# Tuning a minibinder against a DUF4440 protein

The target is a DUF4440 domain-containing protein from Gammaproteobacteria, possibly just one domain of the full protein. Its binding site centers on a helix near the start of the chain, together with neighboring loops and part of another helix.

Target sequence: MSELTDFHLFWGTAMTVAEKKSASMEGESAEDFARKLYEEYVAQGAPKNKKKWLTERLDNEYLCMKDKPVWVGEPAWLYHQGHPMVFLHQFLVLPTAQHIKEEISLGETVYVFGSKHLVKRPTGDIWTDIYRMAVQTYEGETTTEIFK

Starting binder, 87 residues: SLTPLEEVAQFVRNLAPQGVSIRNAIRVLRRVRREESDPEIRRLLLQAIRQMSQQYRRAPANTIATVTLTDEDGRVITLRLPFEPEN

Co-folded model of the target and the binder:
Amino acid sequence: MSELTDFHLFWGTAMTVAEKKSASMEGESAEDFARKLYEEYVAQGAPKNKKKWLTERLDNEYLCMKDKPVWVGEPAWLYHQGHPMVFLHQFLVLPTAQHIKEEISLGETVYVFGSKHLVKRPTGDIWTDIYRMAVQTYEGETTTEIFK
Amino acid sequence: SLTPLEEVAQFVRNLAPQGVSIRNAIRVLRRVRREESDPEIRRLLLQAIRQMSQQYRRAPANTIATVTLTDEDGRVITLRLPFEPEN
């Protein structure tokens, strides 16, 4: 059991706090964010009340354009280059009569996220918009193959 | 100097006051186990993961988990731990 163990404990608390804010902190890009948070936490003297520090630190981190996401399954917040994306909107994809007859379910909820992306160029840096989607089935399973 | 049993028990006991849900505690245990090289510590971590996962599947709304760790010598530590609610 090593110093890496302290980070994993911190990340477990961070995940739990994020979930209470209708977000999540799972996956490789979210791990980068978790490591940045941990570095900040340690630099501030590793306050004893980890949950309180994280609750306050994440208070304005998971931004929504209008409404918070309503998750069918577990929250599946998207990240870009180690930063939470902004939740824009969600919509339901309803099955057609043909899909119902073929027993193909298209009852899926799509969650649209946006972020700024820095493009480094010789003539100067440019900020562009990027968009990504998470998809949850009626049963709450999130697919990563649709995520871009 | 702690034995592997005592090290794992102390780690699992320390999870509960961290403000971690049972689901996320299982995730923490799996990540720590993935990086652990000591085979006895890995085996004891797996015992905790399996027991907590079974309890979570049976009753996801419960916030208390019971973990019984048994080492190769037959020594046993039982932990009953309150975790953070999910909602």
């Amino acid at each position: 059991m090593s110093e890496l163990t302290d980070f994993h404990l911190f990340w477990g608390t961070a995940m739990t706090v994020a979930e209470k804010k209708s977000a999540s902190m799972e996956g490789e890009s979210a791990e980068d964010f978790a490591r940045k948070l941990y570095e900040e936490y340690v630099a501030q003297g590793a306050p004893k009340n980890k949950k309180k520090w994280l609750t306050e630190r994440l208070d304005n981190e998971y931004l929504c354009m209008k409404d918070k996401p309503v998750w069918v399954g577990e929250p599946a917040w998207l990240y870009h280059q180690g930063h939470p994306m902004v939740f824009l909107h969600q919509f339901l994809v309803l099955p057609t009569a043909q899909h119902i007859k073929e027993e193909i379910s298209l009852g899926e909820t799509v969650y649209v996220f946006g972020s700024k992306h820095l493009v480094k160029r010789p003539t100067g840096d440019i900020w562009t918009d990027i968009y990504r989607m998470a998809v949850q089935t009626y049963e709450g399973e999130t697919t990563t193959e649709i995520f871009k | 100097s702690l034995t592997p049993l005592e090290e794992v028990a102390q780690f699992v006991r320390n999870l509960a006051p961290q403000g971690v849900s049972i689901r996320n505690a299982i995730r923490v245990l799996r990540r720590v186990r993935r990086e652990e090289s000591d085979p006895e510590i890995r085996r004891l971590l797996l015992q905790a993961i399996r027991q907590m996962s079974q309890q979570y599947r049976r009753a996801p709304a419960n916030t208390i988990a019971t973990v019984t760790l048994t080492d190769e010598d037959g020594r046993v530590i039982t932990l009953r731990l309150p975790f953070e609610p999910e909602n």

The site offers nonpolar surface at target Leu9, Trp11 and Met15, polar groups at His8, Thr13 and Thr16, negative charge at Glu19, Glu26 and Glu74, and positive charge at Lys20, Lys50 and Lys51. Every structure and outcome here comes from computation, with nothing measured in an experiment. Each step applies its changes to the binder that is the best design so far.

## Step 1: Ser21Thr

What does adding a methyl group do at binder loop position 21?

Predicted affinity increases, and Ser21Thr is carried forward. The serine makes a backbone hydrogen bond to target Thr16, whereas the threonine only grazes that residue. Elsewhere, binder Arg27 gains a salt bridge to target Glu26, while binder Glu84 and Pro85 lose some contact with target Lys20. These mixed shifts do not clearly explain the gain.

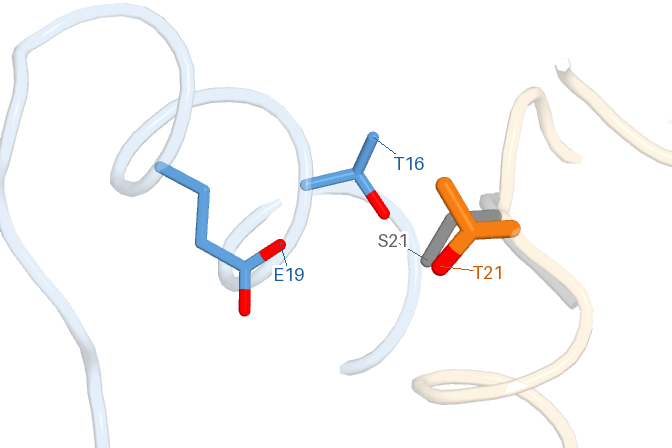
Ser21Thr, with the old side chain in gray, the new one in orange, and target Thr16 and Glu19 in blue. Only one of the repeated predictions is pictured each time, with dashes for its possible hydrogen bonds; the description keeps to bonds found in a majority of the models.

## Step 2: Arg31Tyr

How does an aromatic ring compare with arginine in the binder's second helix?

Arg31Tyr is superior by the score and is kept. Both side chains rest against target Trp11 and Met15, and the arginine's salt bridge to target Glu26 disappears. A largely nonpolar ring plausibly suits the tryptophan and methionine surface better than a flexible, charged chain does.

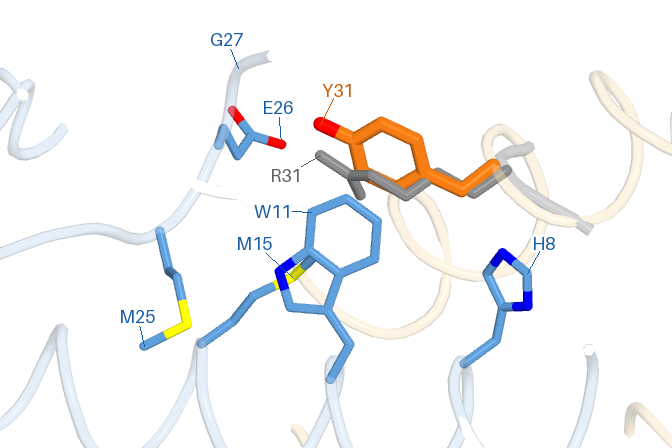
Arg31Tyr beside target His8, Trp11, Met15, Met25, Glu26 and Gly27.

## Step 3: Gln18Asp/Thr63Pro

What follows from placing an aspartate and a proline in binder loops?

Predicted affinity increases, so both changes enter the best design so far. Asp18 retains the backbone hydrogen bond to target Thr13, gives up contact with target Leu9, and replaces the glutamine's hydrogen bond to target Lys50 with close packing and a salt bridge. Position 63 has no lasting target contact in either form. The new charge pair is the likelier cause, although this step cannot separate the changes.

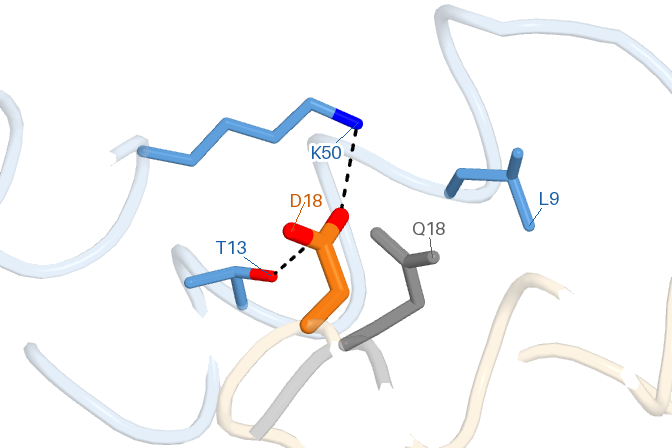
Gln18Asp with target Leu9, Thr13 and Lys50.

## Step 4: Asn14Gln/Asp38Asn

Does it matter if an amide in the binder's first helix grows longer while a loop loses a negative charge?

Predicted affinity stays about the same, and neither change is kept. Gln14 lies against target Leu9 just as the asparagine does, and position 38 has no settled partner on the target before or after.

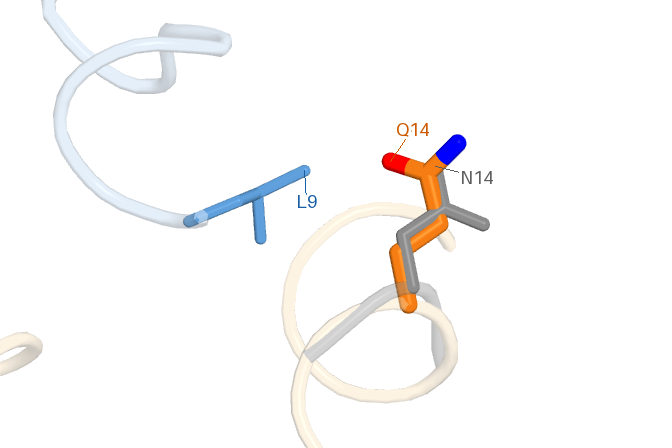
Asn14Gln next to target Leu9.

## Step 5: Glu35Leu

How does the design respond when an acid in its second helix becomes nonpolar?

The variant is comparable by the score, so Glu35 stays. Either side chain leans on target Glu3. Removing one of two neighboring negative charges might seem helpful, but brings no evident benefit here.

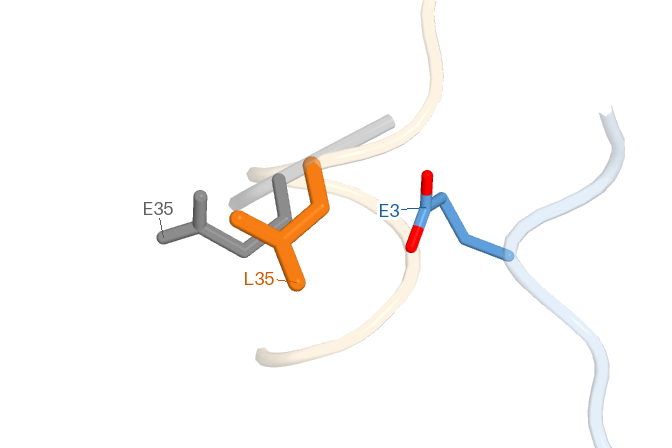
Glu35Leu next to target Glu3.

## Step 6: Glu72Lys

What is the effect of reversing the charge at binder loop position 72?

Glu72Lys leaves predicted affinity essentially unchanged and is set aside. Neither side chain consistently reaches the target, which probably explains why the sign of the charge matters so little.

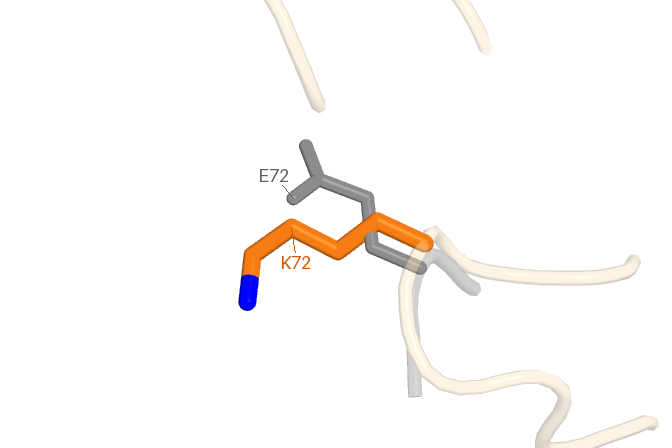
Glu72Lys, with no target residue near enough to draw.

## Step 7: Met52Leu

What happens when branched leucine replaces methionine in the binder's third helix?

The two designs are about level by the score, and Met52 remains. The change preserves nonpolar character at a position where neither residue makes sustained contact with the target.

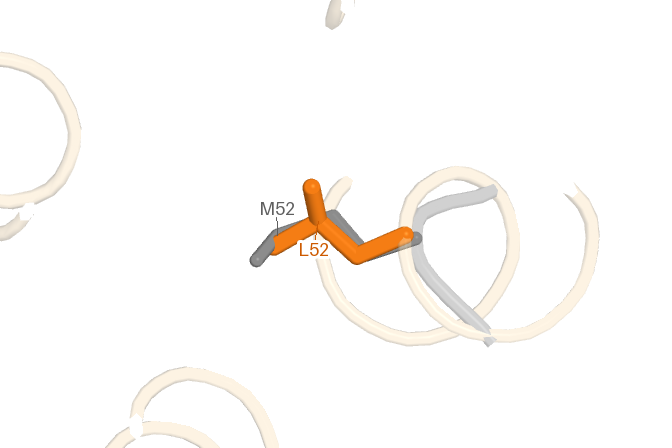
Met52Leu, with no target residue within drawing range.

## Step 8: Glu35Ile

Does isoleucine, which branches closer to the backbone than leucine, behave differently at binder position 35?

Predicted affinity again holds steady, and the change is dropped. Ile35 takes over the glutamate's contact with target Glu3. Neighboring binder Glu36 also settles against Glu3, to no apparent advantage.

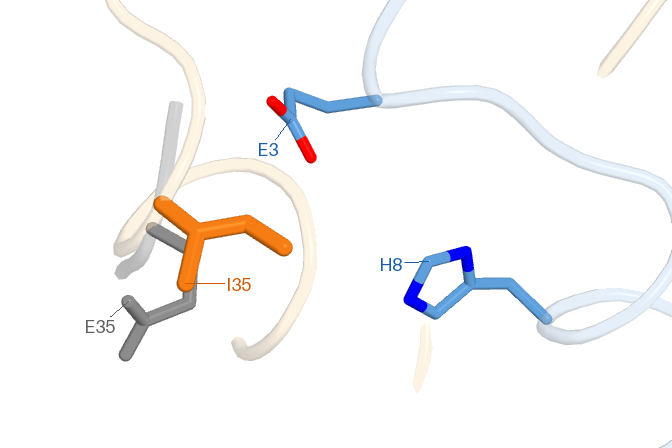
Glu35Ile with target Glu3 and His8.

## Step 9: Glu84Tyr

What comes of trading an acid for an aromatic ring in the loop near the binder's end?

Predicted affinity decreases, so Glu84 is retained. The glutamate forms salt bridges with target Lys20 and Lys51. Tyrosine touches both lysines and hydrogen bonds to Lys20, but cannot balance their charge. A backbone hydrogen bond from binder Thr21 to target Thr16, present in the best design so far, is also lost. This lysine pair appears to prefer a negative partner over extra packing.

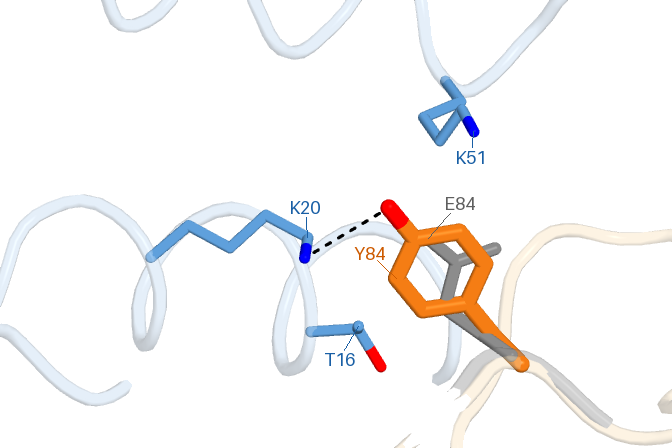
Glu84Tyr with target Thr16, Lys20 and Lys51.

## Step 10: Thr21Ser

What happens if binder loop position 21 now returns to serine?

The result is about equal by the score, and Thr21 stays. Both residues make the backbone hydrogen bond to target Thr16. The advantage of threonine in step 1 does not recur, suggesting that it depends on the rest of the design.

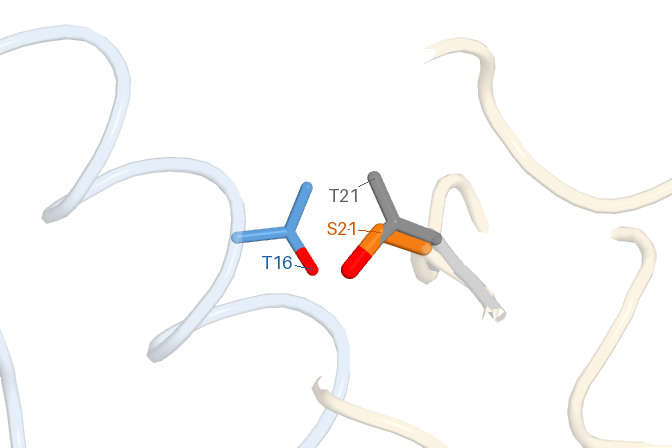
Thr21Ser next to target Thr16.

## Step 11: Glu72Lys/Leu79Met

How does the loop charge reversal fare alongside a methionine in the binder's second strand?

There is no clear shift in predicted affinity, and the pair is not adopted. Neither position engages the target reliably, before or after, in keeping with the result for Glu72Lys alone.

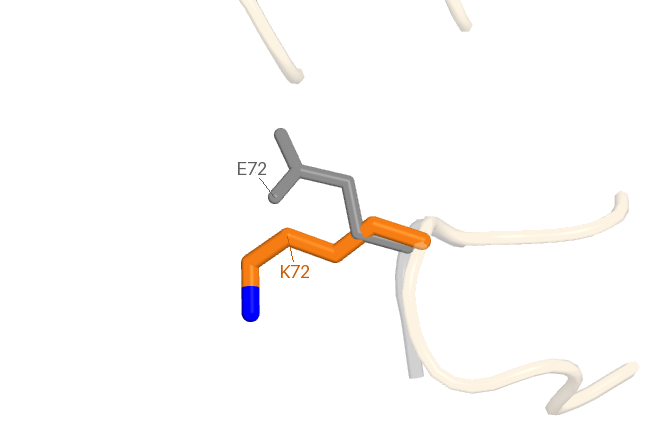
The Glu72Lys change of this pair, with no target residue close enough to show.

## Step 12: Glu35Arg

What does a positive charge do at position 35 of the binder's second helix?

By the score it makes little difference, so the glutamate remains. Arg35 rests against target Glu3 without forming a salt bridge. Acidic, nonpolar and basic residues perform alike here, so this contact seems to demand little specific chemistry.

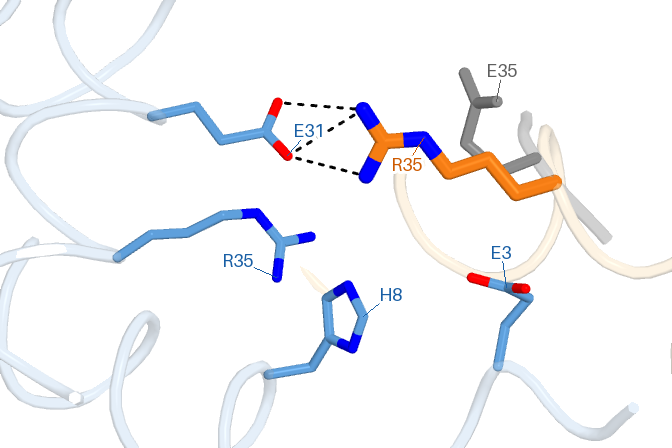
Binder Glu35Arg with the target's Glu3, His8, Glu31 and Arg35.

## Step 13: Arg58Asp

Does switching from positive to negative in the binder's third helix affect the outcome?

Predicted affinity is much as before, and Arg58 is kept. As at binder position 72, neither the old residue nor the new one has a stable contact across the interface.

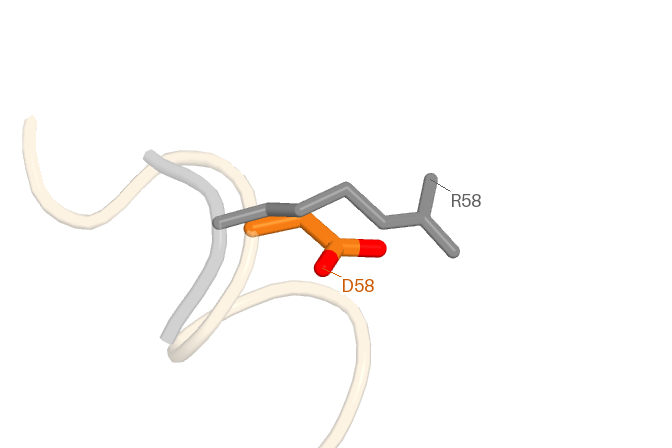
Arg58Asp, with no target residue near enough to appear.

## Step 14: Asn14Phe/Val32Met

What results from putting larger, nonpolar side chains in the binder's first and second helices?

Predicted affinity decreases sharply, and both changes are discarded. Phe14 keeps the contact with target Leu9 and adds target Met1. Val32 nestles against target Glu3, Leu4 and His8, but Met32 retains only His8, and binder Glu35 and Glu36 lose their hold on Glu3. A poorer fit around the start of the target chain is a plausible cause, though neither change is tested alone.

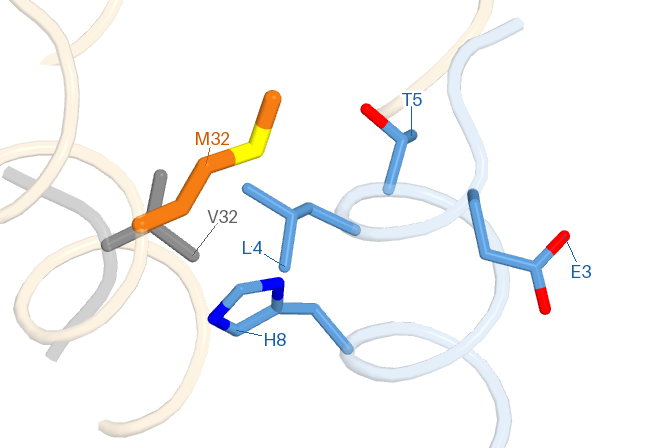
Val32Met with target Glu3, Leu4, Thr5 and His8.

## Step 15: Gly19Met/Glu36Lys

How does the binder fare when one loop position gains a side chain and another reverses its charge?

This variant is far inferior by the score and is not kept. Gly19 only brushes target Thr13 and Thr16, while Met19 spreads over target Thr16, Val17, Lys20 and Lys51 and makes a backbone hydrogen bond to Thr16. Its binder neighbors lose ground: Asp18 no longer sits snugly against target Lys50, Val20 leaves Thr13, and Thr21 loses its bond to Thr16.

Lys36 preserves the hydrogen bond to the backbone of target Glu3 and adds contact with Leu4. The methionine may be displacing its loop, but a contribution from the lysine cannot be excluded.

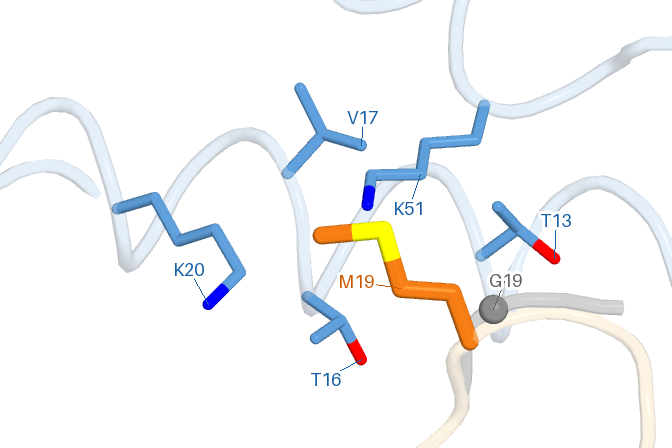
Gly19Met with target Thr13, Thr16, Val17, Lys20 and Lys51.

## Step 16: Tyr31His

What does a smaller ring do at position 31 of the binder's second helix?

Predicted affinity is roughly unchanged, and Tyr31 stays. In the best design so far, the tyrosine meets target Trp11, Met15 and Glu26 and hydrogen bonds to the backbone of Gly27. Histidine keeps only the Trp11 contact, which suggests that a ring against this tryptophan supplies most of what the position needs.

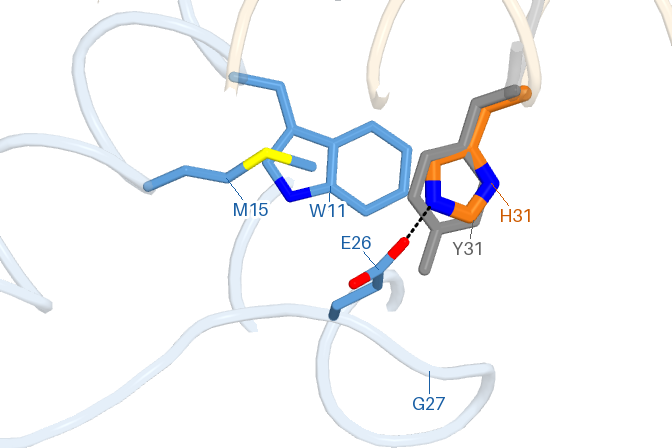
Tyr31His with target Trp11, Met15, Glu26 and Gly27.

## Step 17: Asp18Leu

What if the aspartate at binder loop position 18 becomes a nonpolar residue of similar shape?

A large decrease in predicted affinity follows, so Asp18 is retained. Leucine keeps the backbone hydrogen bond to target Thr13 and picks up target Leu9, but loses both the packing and the salt bridge with target Lys50. Since this change is made alone, it supports the inference that a polar partner for Lys50 matters.

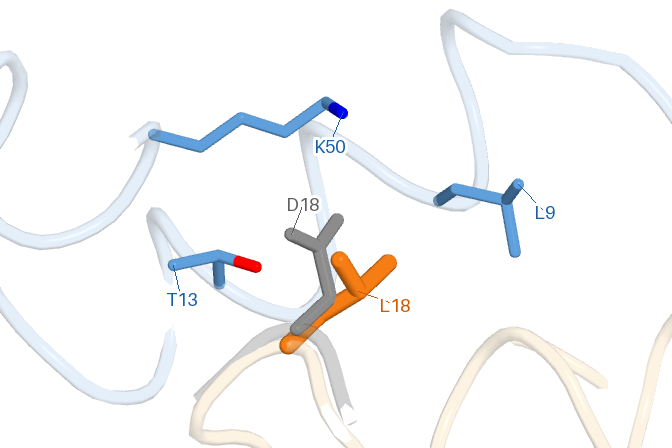
Asp18Leu with target Leu9, Thr13 and Lys50.

## Step 18: Tyr31Arg/Arg42Lys

What happens when arginine returns to binder position 31 and a lysine enters the third helix?

The pair is inferior by the score and is left out. Arg31 touches target Trp11 but lacks the tyrosine's contacts with Met15, Glu26 and Gly27. Binder Glu36 loses its hydrogen bond to target Glu3, while binder Glu35 gains one to target His8. Position 42 has no persistent target contact either way. Step 2 points to the arginine as the likely cause, and because histidine does well with Trp11 alone, side chain chemistry may matter more than the missing contacts.

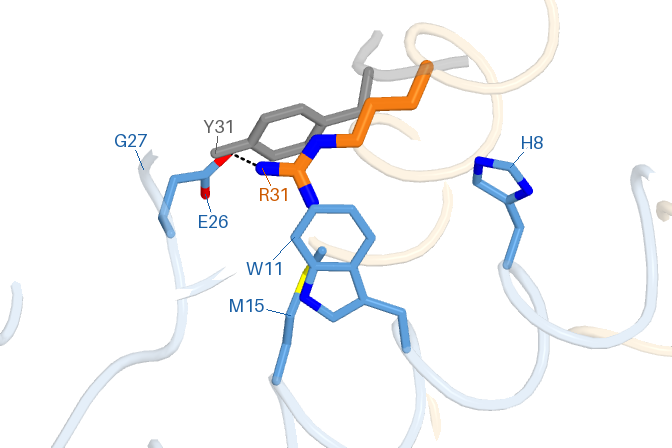
Tyr31Arg with target His8, Trp11, Met15, Glu26 and Gly27.

## The resulting design: Gln18Asp/Ser21Thr/Arg31Tyr/Thr63Pro

The best design overall is the one from step 3. It is far superior to the starting binder by the score, and its interface is predicted with confidence.

Final sequence: SLTPLEEVAQFVRNLAPDGVTIRNAIRVLRYVRREESDPEIRRLLLQAIRQMSQQYRRAPANPIATVTLTDEDGRVITLRLPFEPEN

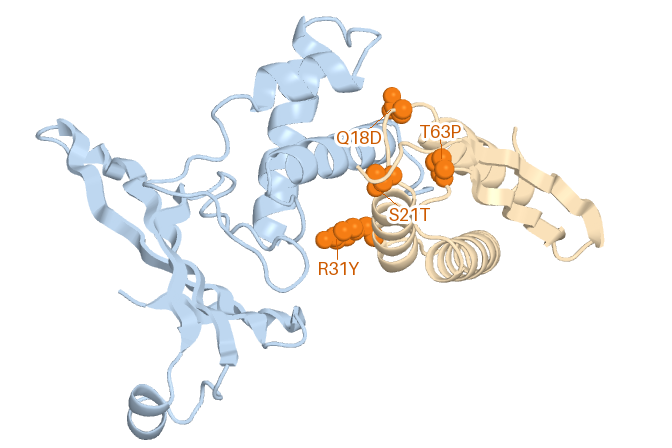
The whole final complex, with the target in pale blue, the binder in pale orange, and side chains that differ from the start as orange spheres.

## What this target wants from a binder

The predictions favor acidic binder residues opposite the target's lysines: Asp18 at Lys50, and Glu84 at Lys20 and Lys51. They also favor an aromatic ring, tyrosine or histidine, at binder position 31 against target Trp11.

The rest of the modelled interface relies largely on residues never changed individually. Nonpolar binder Phe11, Leu15, Val28 and Val32 cover the surface formed by target Leu4, His8, Leu9 and Met15. Binder Asn24 hydrogen bonds to target Thr16 and Glu19, while binder Arg23 and Arg27 meet the target's cluster of Glu19, Glu26 and Glu74.

The predictions disfavor leucine at binder position 18, tyrosine at 84 and arginine at 31. Extra bulk at 14, 19 or 32 also looks risky, though that evidence comes only from paired changes. Position 35 accepts varied chemistry, position 21 takes serine or threonine in the final design, and the changes tried at 38, 52, 58, 72 and 79 leave predicted affinity about where it is.